The binder covers a surface of strands, loops and a little helix on a DUF960 domain-containing protein from Liquorilactobacillus, where hydrophobic side chains lie among charged ones and exposed backbone.

Target sequence: MNEINIFYTQKVKETVPRELQAVCWQLLNKRRRNNQVLALVQRFEFTIQSQQLFLKYEDKNYSKVFEIKNCKHLFKGTLWVIVQSTRATMVFPEEVNEEKSEDGIQ

The starting design, an 87-residue minibinder: SAERERERLVEELYEEMRRRARVDERRAKEQIRRALSELTVEQGRRVLRLFRRRAERIARRSGMSAEEMEEALYRAFFPIMLRVLAQ

Predicted complex (target, then binder):
Amino acid sequence: MNEINIFYTQKVKETVPRELQAVCWQLLNKRRRNNQVLALVQRFEFTIQSQQLFLKYEDKNYSKVFEIKNCKHLFKGTLWVIVQSTRATMVFPEEVNEEKSEDGIQ
Amino acid sequence: SAERERERLVEELYEEMRRRARVDERRAKEQIRRALSELTVEQGRRVLRLFRRRAERIARRSGMSAEEMEEALYRAFFPIMLRVLAQ
């Protein structure tokens, strides 16, 4: 029963509604609780069609689309979660190219 | 034979690390293999090219302990892989 530490960037904190962040984490953790092996990169894409919010959640071995009902905030965009042994970090894809030094993503 | 090409890349990336630091072969290859599974073969080749250049630059730094060298090599690998994936 391994706990995983959750992290997110300042940009994610400022930009992504908290309830949508929570949905992403809930979907990821449901797979962990079902003993599914998560690939390194977990992709979450939010789209809006006909005033409804959809979330495509996928990694190299998994793909599913969810309709997000009763959400106060609409959001369009793509998030990644990088899953390592003891930590998972939510980032925007463009943030992986914004490093100022040779230090990697923590 | 994309699978064979990926395994060749795993070997080459591991060799770059082993040449410069003491790394555990099984753990290093497993981590490299997991990362390369996110990439096409062509993207993997680009990672190898970029990592070689970065590893050479790191190796020219003086005063690194063996432990600092191992850490520096790991810290260089994953950001390179993620940047290639994001492009």
């Amino acid at each position: 029963m391994n706990e995983i530490n959750i992290f997110y960037t300042q940009k994610v904190k400022e930009t992504v509604p908290r309830e949508l962040q929570a949905v992403c984490w809930q979907l990821l953790n449901k797979r962990r609780r079902n003993n599914q092996v998560l690939a390194l990169v977990q992709r979450f894409e939010f789209t809006i069609q006909s005033q409804q919010l959809f979330l495509k959640y996928e990694d190299k071995n998994y793909s599913k689309v969810f309709e997000i009902k009763n959400c106060k905030h609409l959001f369009k965009g793509t998030l990644w979660v990088i899953v390592q042994s003891t930590r998972a970090t939510m980032v925007f894809p463009e943030e992986v190219n914004e490093e100022k030094s040779e230090d990697g993503i923590q | 034979s994309a699978e064979r090409e990926r395994e060749r890349l795993v070997e080459e990336l591991y060799e770059e690390m082993r040449r410069r630091a003491r790394v555990d072969e099984r753990r290093a290859k497993e981590q490299i293999r997991r990362a390369l599974s996110e990439l096409t073969v062509e993207q993997g080749r680009r990672v190898l090219r970029l990592f070689r250049r970065r590893a050479e630059r790191i190796a020219r730094r003086s005063g690194m302990s063996a432990e600092e060298m191992e850490e520096a090599l790991y810290r260089a690998f994953f950001p390179i892989m993620l940047r290639v994936l994001a492009q």

Every structure and outcome here is computed, and none has been confirmed by experiment.

At the start, the binder's helix 2 sets R34 and E38 against target L40. Helix 3 offers R54 and R57 to target E102, while helix 4 lies across target L40, V41, W80, I82, V96 and N97. Edits always refer to the binder, and target residues are marked as such.

Where does R34→T + R57→K land relative to the starting design, our first running best?

Result: Below it in the prediction. R34 hydrogen-bonds to the backbone of target L38 and V83, and R57 forms a salt bridge with target E102. Threonine probably lacks arginine's reach, but the variant has no reliable pose, and either edit could be responsible.

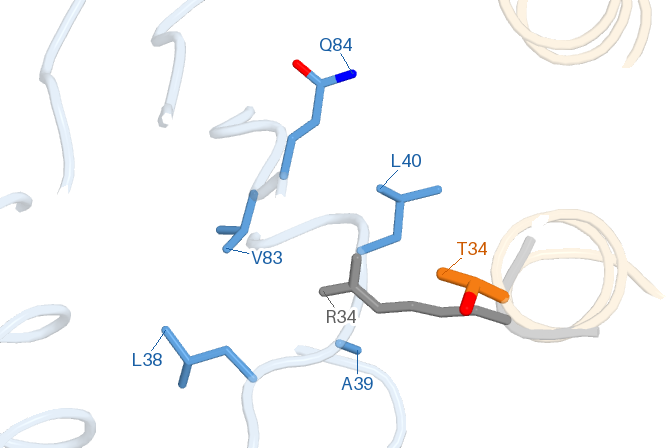
R34→T, overlaid on the earlier pose near target L38, L40 and V83, with the old side chain gray, the new one orange and target residues blue. Each close-up shows one of several predicted models, with close polar atoms joined by dashes; a bond that most other predictions lack is treated as absent in the text.

Does E38→V improve binding to the target?

Result: No, predicted binding is far worse. E38 hydrogen-bonds to the backbone of target L40 and V41 and pairs with target R43. Valine's side chain offers neither hydrogen bonds nor charge, which may explain why the binder cannot be placed confidently.

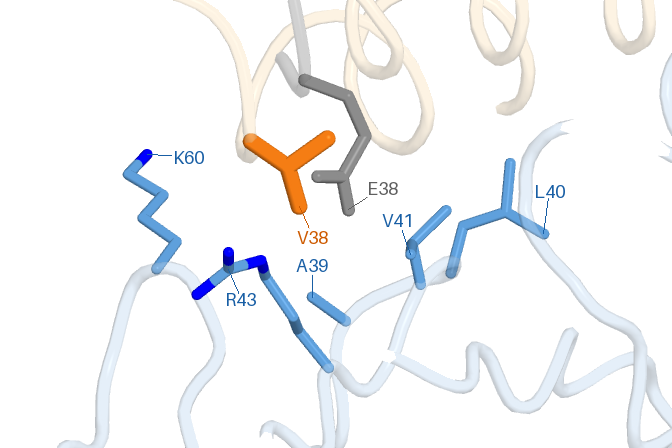
E38→V beside target L40, V41 and R43.

What is the impact of S37→Y + E38→W on binding strength?

Result: Predicted strength decreases. S37 only grazes target K60, whereas E38 has polar contacts to lose. Two aromatic rings may also crowd helix 2, though the new pose is too uncertain to tell.

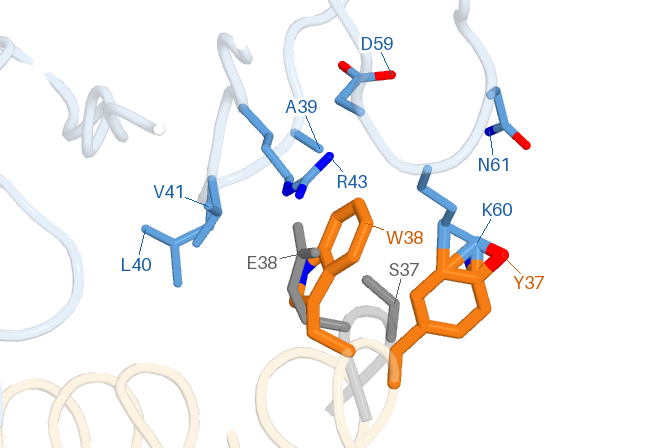
S37→Y + E38→W near target V41, R43 and K60.

How does F78→L compare with the running best?

Result: It probably outperforms it by a wide margin. On helix 4, F78 has no consistent partner, while leucine nestles against target L40 and Q84. The smaller, branched side chain seems to fit where the ring does not. This variant becomes the running best.

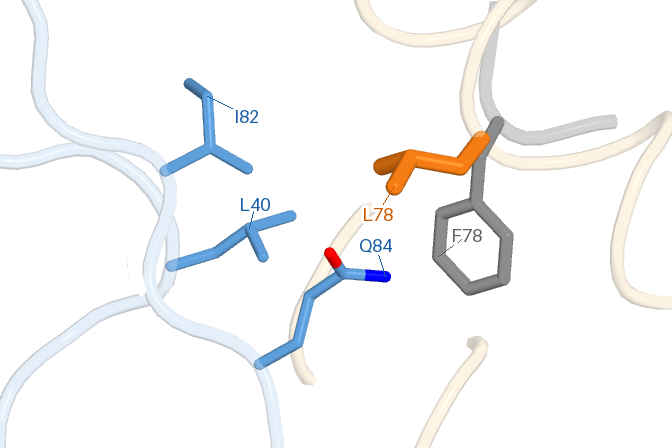
F78→L beside target L40, I82 and Q84.

What is your call on R34→G: keep, cut or indifferent?

Result: Cut; modelled binding worsens sharply. In the running best, R34 bonds to the backbone of target L38, A39 and V83 and rests on target L40. Glycine removes that side chain and may loosen the helix, and no dependable pose emerges.

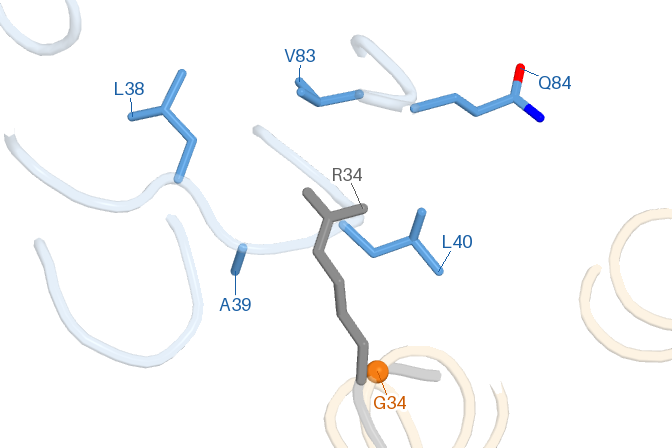
R34→G, overlaid on the earlier pose near target L38, A39 and V83.

Where does S37→D + R57→A land relative to the running best?

Result: Above it in the prediction, so both edits carry forward. Aspartate lies against target K60, as serine does by this stage, and its negative charge plausibly suits the lysine. Position 57 now has no stable contact as either arginine or alanine. Neither edit can be credited alone.

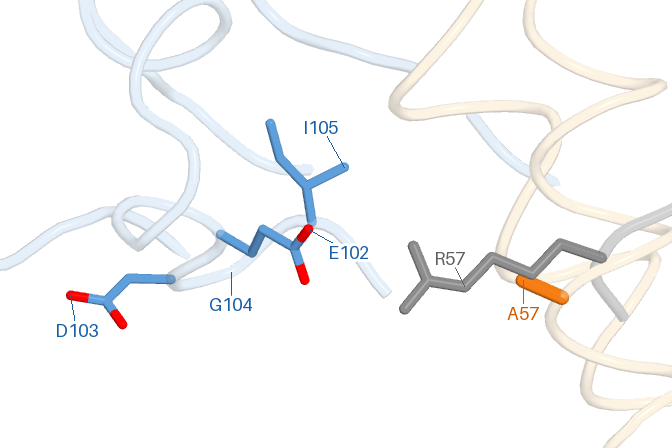
R57→A with target E102 and I105.

Does L82→I improve binding?

Result: No, it makes computed binding much worse. The binder's L82, on helix 4, sits against target I82 and V96. Isoleucine is similarly hydrophobic but branches closer to the backbone, so shape is the likely problem, although there is no trustworthy pose to inspect.

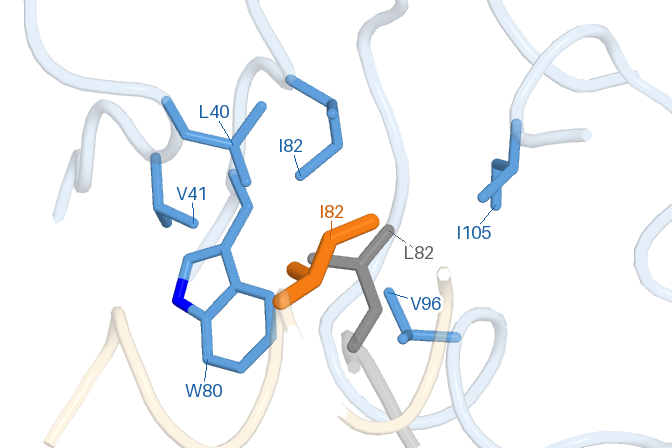
The binder's L82→I among target W80, I82 and V96.

What does L78→E + R83→G do to binding strength?

Result: Predicted strength falls steeply. Glutamate gains a hydrogen bond to target Q84 but gives up leucine's contact with target L40. Further along helix 4, R83 leans on target N97, whereas glycine only brushes target V96 and N97. Lost packing at either position could contribute.

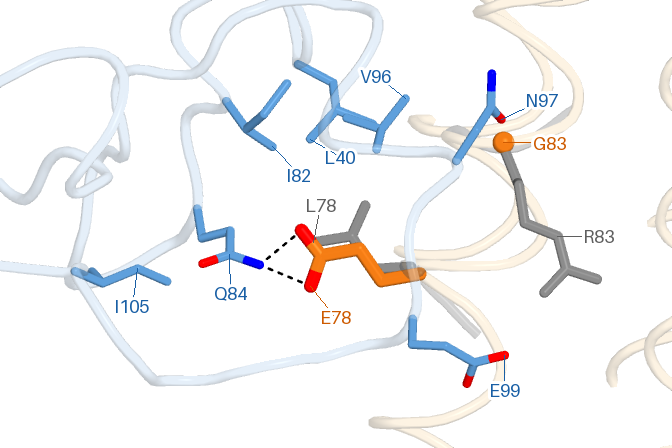
L78→E + R83→G near target L40, Q84 and N97.

How does E38→P + R83→G fare against the running best?

Result: It probably underperforms badly, and its placement is unresolved. The edits remove the glutamate that bonds to target L40, V41 and R43 and the arginine that meets target N97. Proline and glycine also tend to destabilize helices.

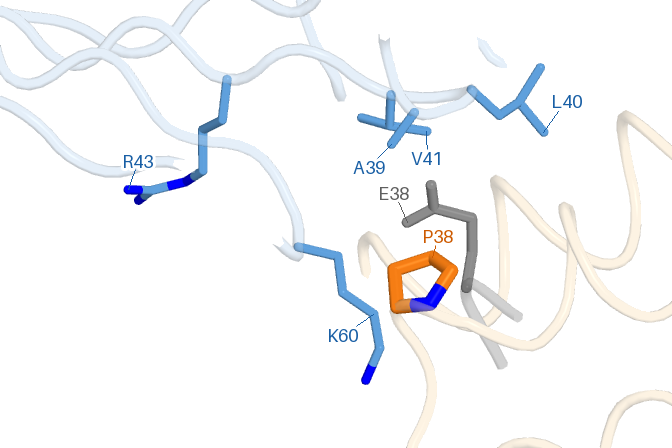
E38→P beside target L40, V41 and R43.

Keep, cut or indifferent on E38→D + R83→V?

Result: Cut; predicted binding is far weaker, with no convincing pose. Aspartate retains the charge but may be too short to reach the backbone of target L40 and V41. Valine replaces the arginine at target N97, so length at position 38 is only one possible cause.

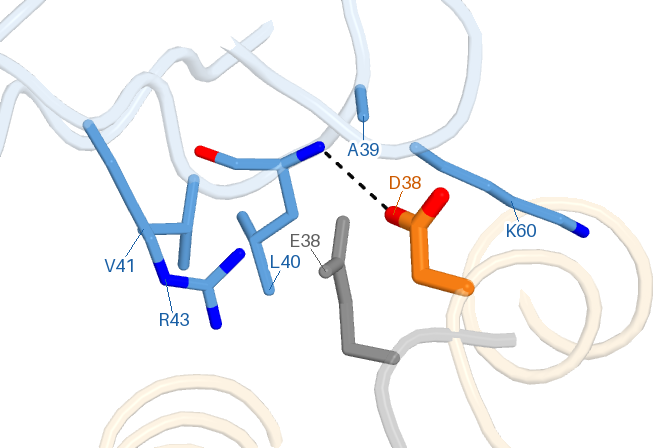
E38→D beside target L40, V41 and R43.

Where does E38→Q + R83→K land?

Result: Far below the running best in the prediction. Glutamine preserves length but loses the charge that pairs with target R43, and lysine may not meet target N97 as arginine does. Without a settled pose or separate variants, the cause stays open.

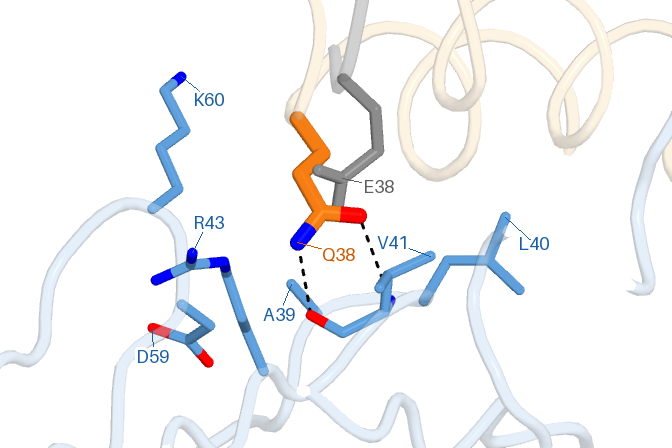
E38→Q near target V41, R43 and K60.

Does A35→L + M81→I improve binding?

Result: No, modelled binding is much worse. A35 on helix 2 skims target L40, and leucine loses even that touch. M81 on helix 4 presses on the same residue, which isoleucine hardly reaches. D37 gains a backbone hydrogen bond to target K60, but R34 loses its contacts with target L38, L40 and V83, suggesting that the disturbance spreads beyond the edited positions.

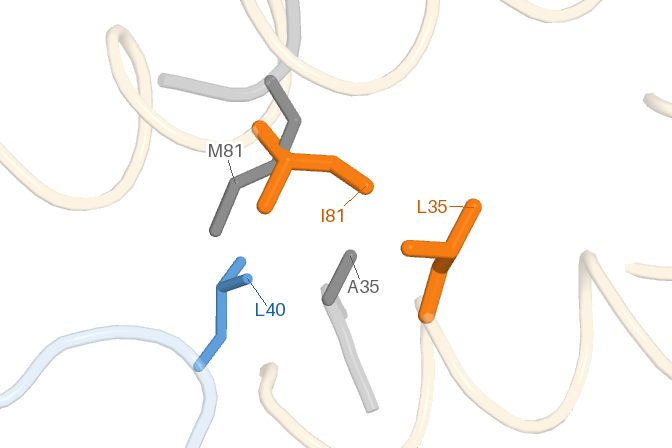
A35→L + M81→I around target L40.

What is the impact of A35→L + E38→R on binding strength?

Result: Computed strength drops greatly, and the pose is uncertain. Arginine puts a positive charge where glutamate pairs with target R43, so repulsion is plausible. Leucine's extra bulk near target L40 may contribute too.

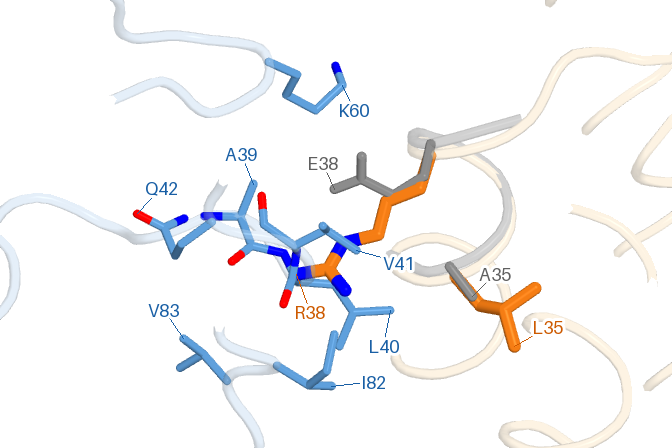
A35→L + E38→R, overlaid on the earlier pose near target L40, V41 and K60.

How does P79→Q compare with the running best?

Result: It probably outperforms it, and the edit carries forward. Proline makes no lasting contact, whereas glutamine lies against target K100, and nearby R75 gains contact with target Q106. Removing proline may also make helix 4 more regular.

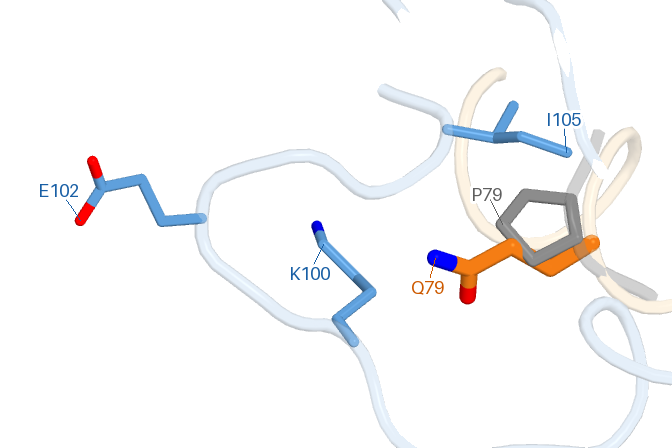
P79→Q near target K100, E102 and I105.

What is your call on A57→R: keep, cut or indifferent?

Result: Indifferent; predicted binding is about flat. Neither residue on helix 3 engages the target steadily, so alanine stays. This reversal hints that S37→D supplies the gain in the earlier pair.

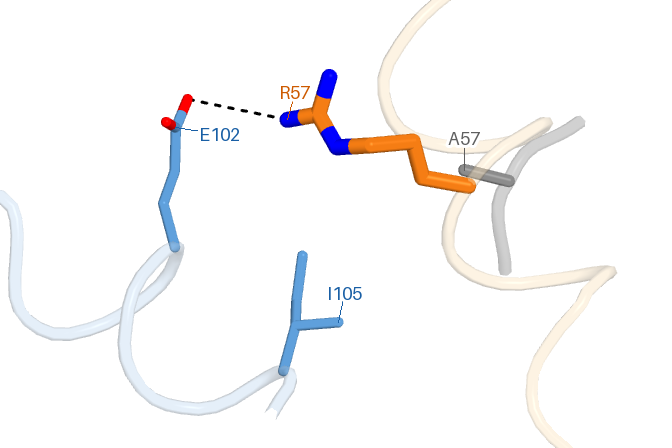
A57→R with target E102 and I105.

Where does L85→Y land relative to the running best?

Result: On par in the prediction. On helix 4, tyrosine preserves leucine's packing against target V41 and W80 and adds a hydrogen bond to target R43. Elsewhere, E38 gains contact with target L40, and L78 with target I105. The contacts do not explain the lack of gain, and L85 stays.

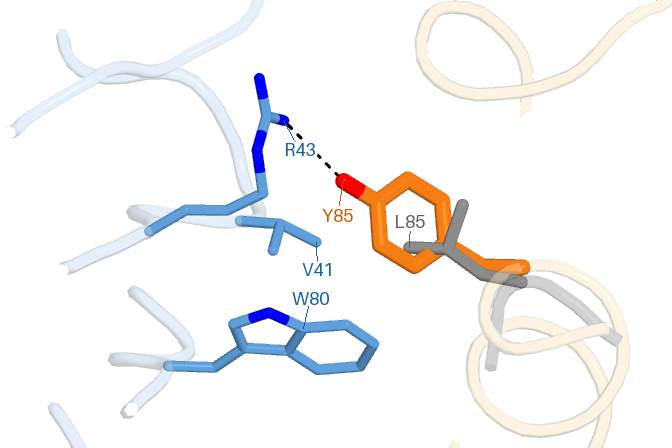
L85→Y beside target V41, R43 and W80.

Does L78→H improve binding?

Result: No, it is predicted to be roughly neutral. Histidine trades leucine's contacts with target L40 and Q84 for packing against target Q106 and a hydrogen bond to that residue's backbone. The exchange appears even, and leucine remains.

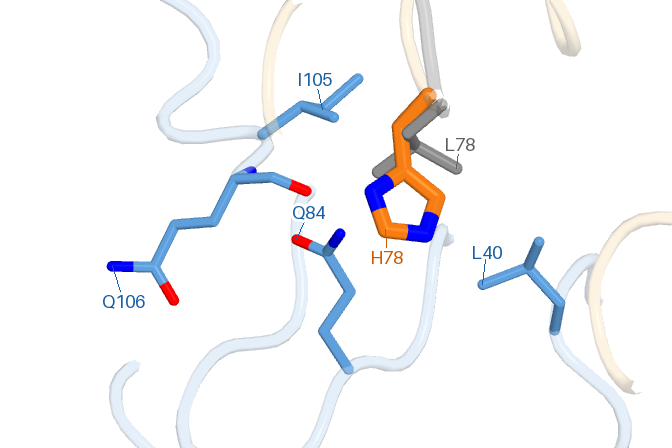
L78→H among target L40, Q84 and Q106.

What does R34→L + R75→A do to binding strength?

Result: Expected strength decreases sharply. Leucine loses R34's bonds to the target backbone and scarcely meets target L40. Alanine relieves R75's like-charge approach to target K100, but sacrifices packing there and on target Q106, only grazing target E102. Both losses may matter.

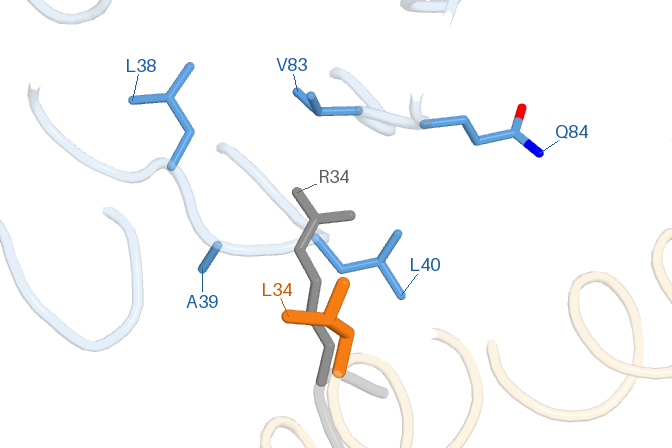
R34→L near target L38, L40 and V83.

How does R34→K + A35→S fare against the running best?

Result: It probably underperforms. Lysine keeps the charge and the contact with target L40, but loses the hydrogen bonds to target L38, A39 and V83. Serine touches target L40 as lightly as alanine does, and E38 gains packing there. The loss of arginine's forked hydrogen-bonding tip is the likelier cause, though it is not isolated.

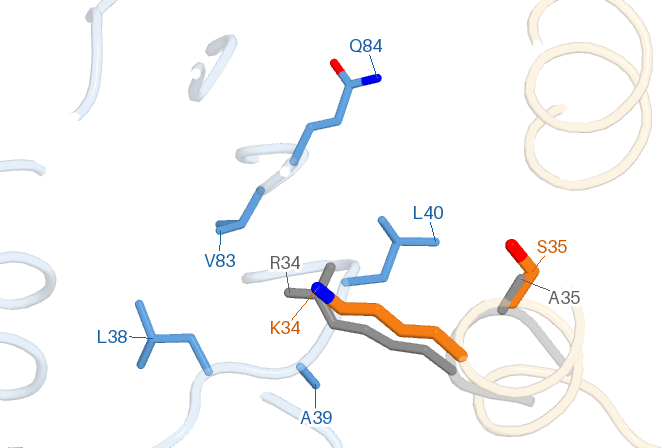
R34→K + A35→S near target L38, A39, L40 and V83.

The overall best design carries S37→D + R57→A + F78→L + P79→Q. It has a confidently modelled interface and is predicted to bind far better than the start.

Final sequence: SAERERERLVEELYEEMRRRARVDERRAKEQIRRALDELTVEQGRRVLRLFRRRAEAIARRSGMSAEEMEEALYRAFLQIMLRVLAQ

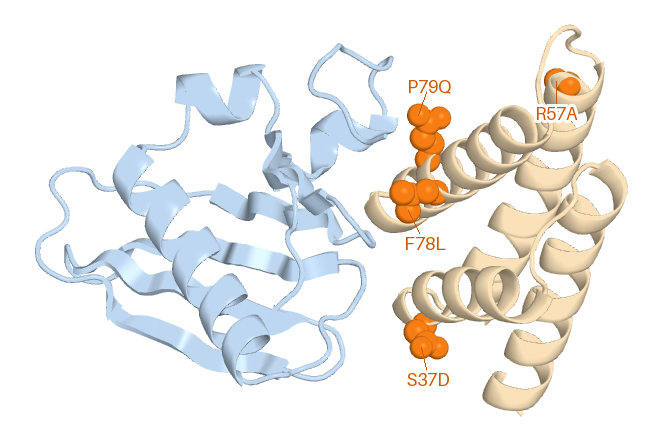
The final complex, with the target pale blue, the binder pale orange and side chains that differ from the start as orange spheres.

What, then, does this target want? On helix 2, the predictions favor long polar side chains that reach exposed backbone: R34 for target L38, A39 and V83, and E38 for target L40 and V41. Every variant replacing either fares worse, though most include a second edit. E38's backbone bonds persist in the final model, while its salt bridge to target R43 does not. Aspartate at 37 appears to suit target K60.

On helix 4, the predictions favor well-fitted hydrophobic packing: L78 and M81 against target L40, L82 against target I82 and V96, and L85 against target V41 and W80. Glutamine at 79 extends the interface to target K100. Histidine at 78 and tyrosine at 85 are tolerated, and position 57 accepts alanine or arginine.

The predictions argue against phenylalanine at 78, proline at 79 and isoleucine at 82. They also suggest caution in changing A35, R75, M81 or R83, although that evidence comes only from paired edits.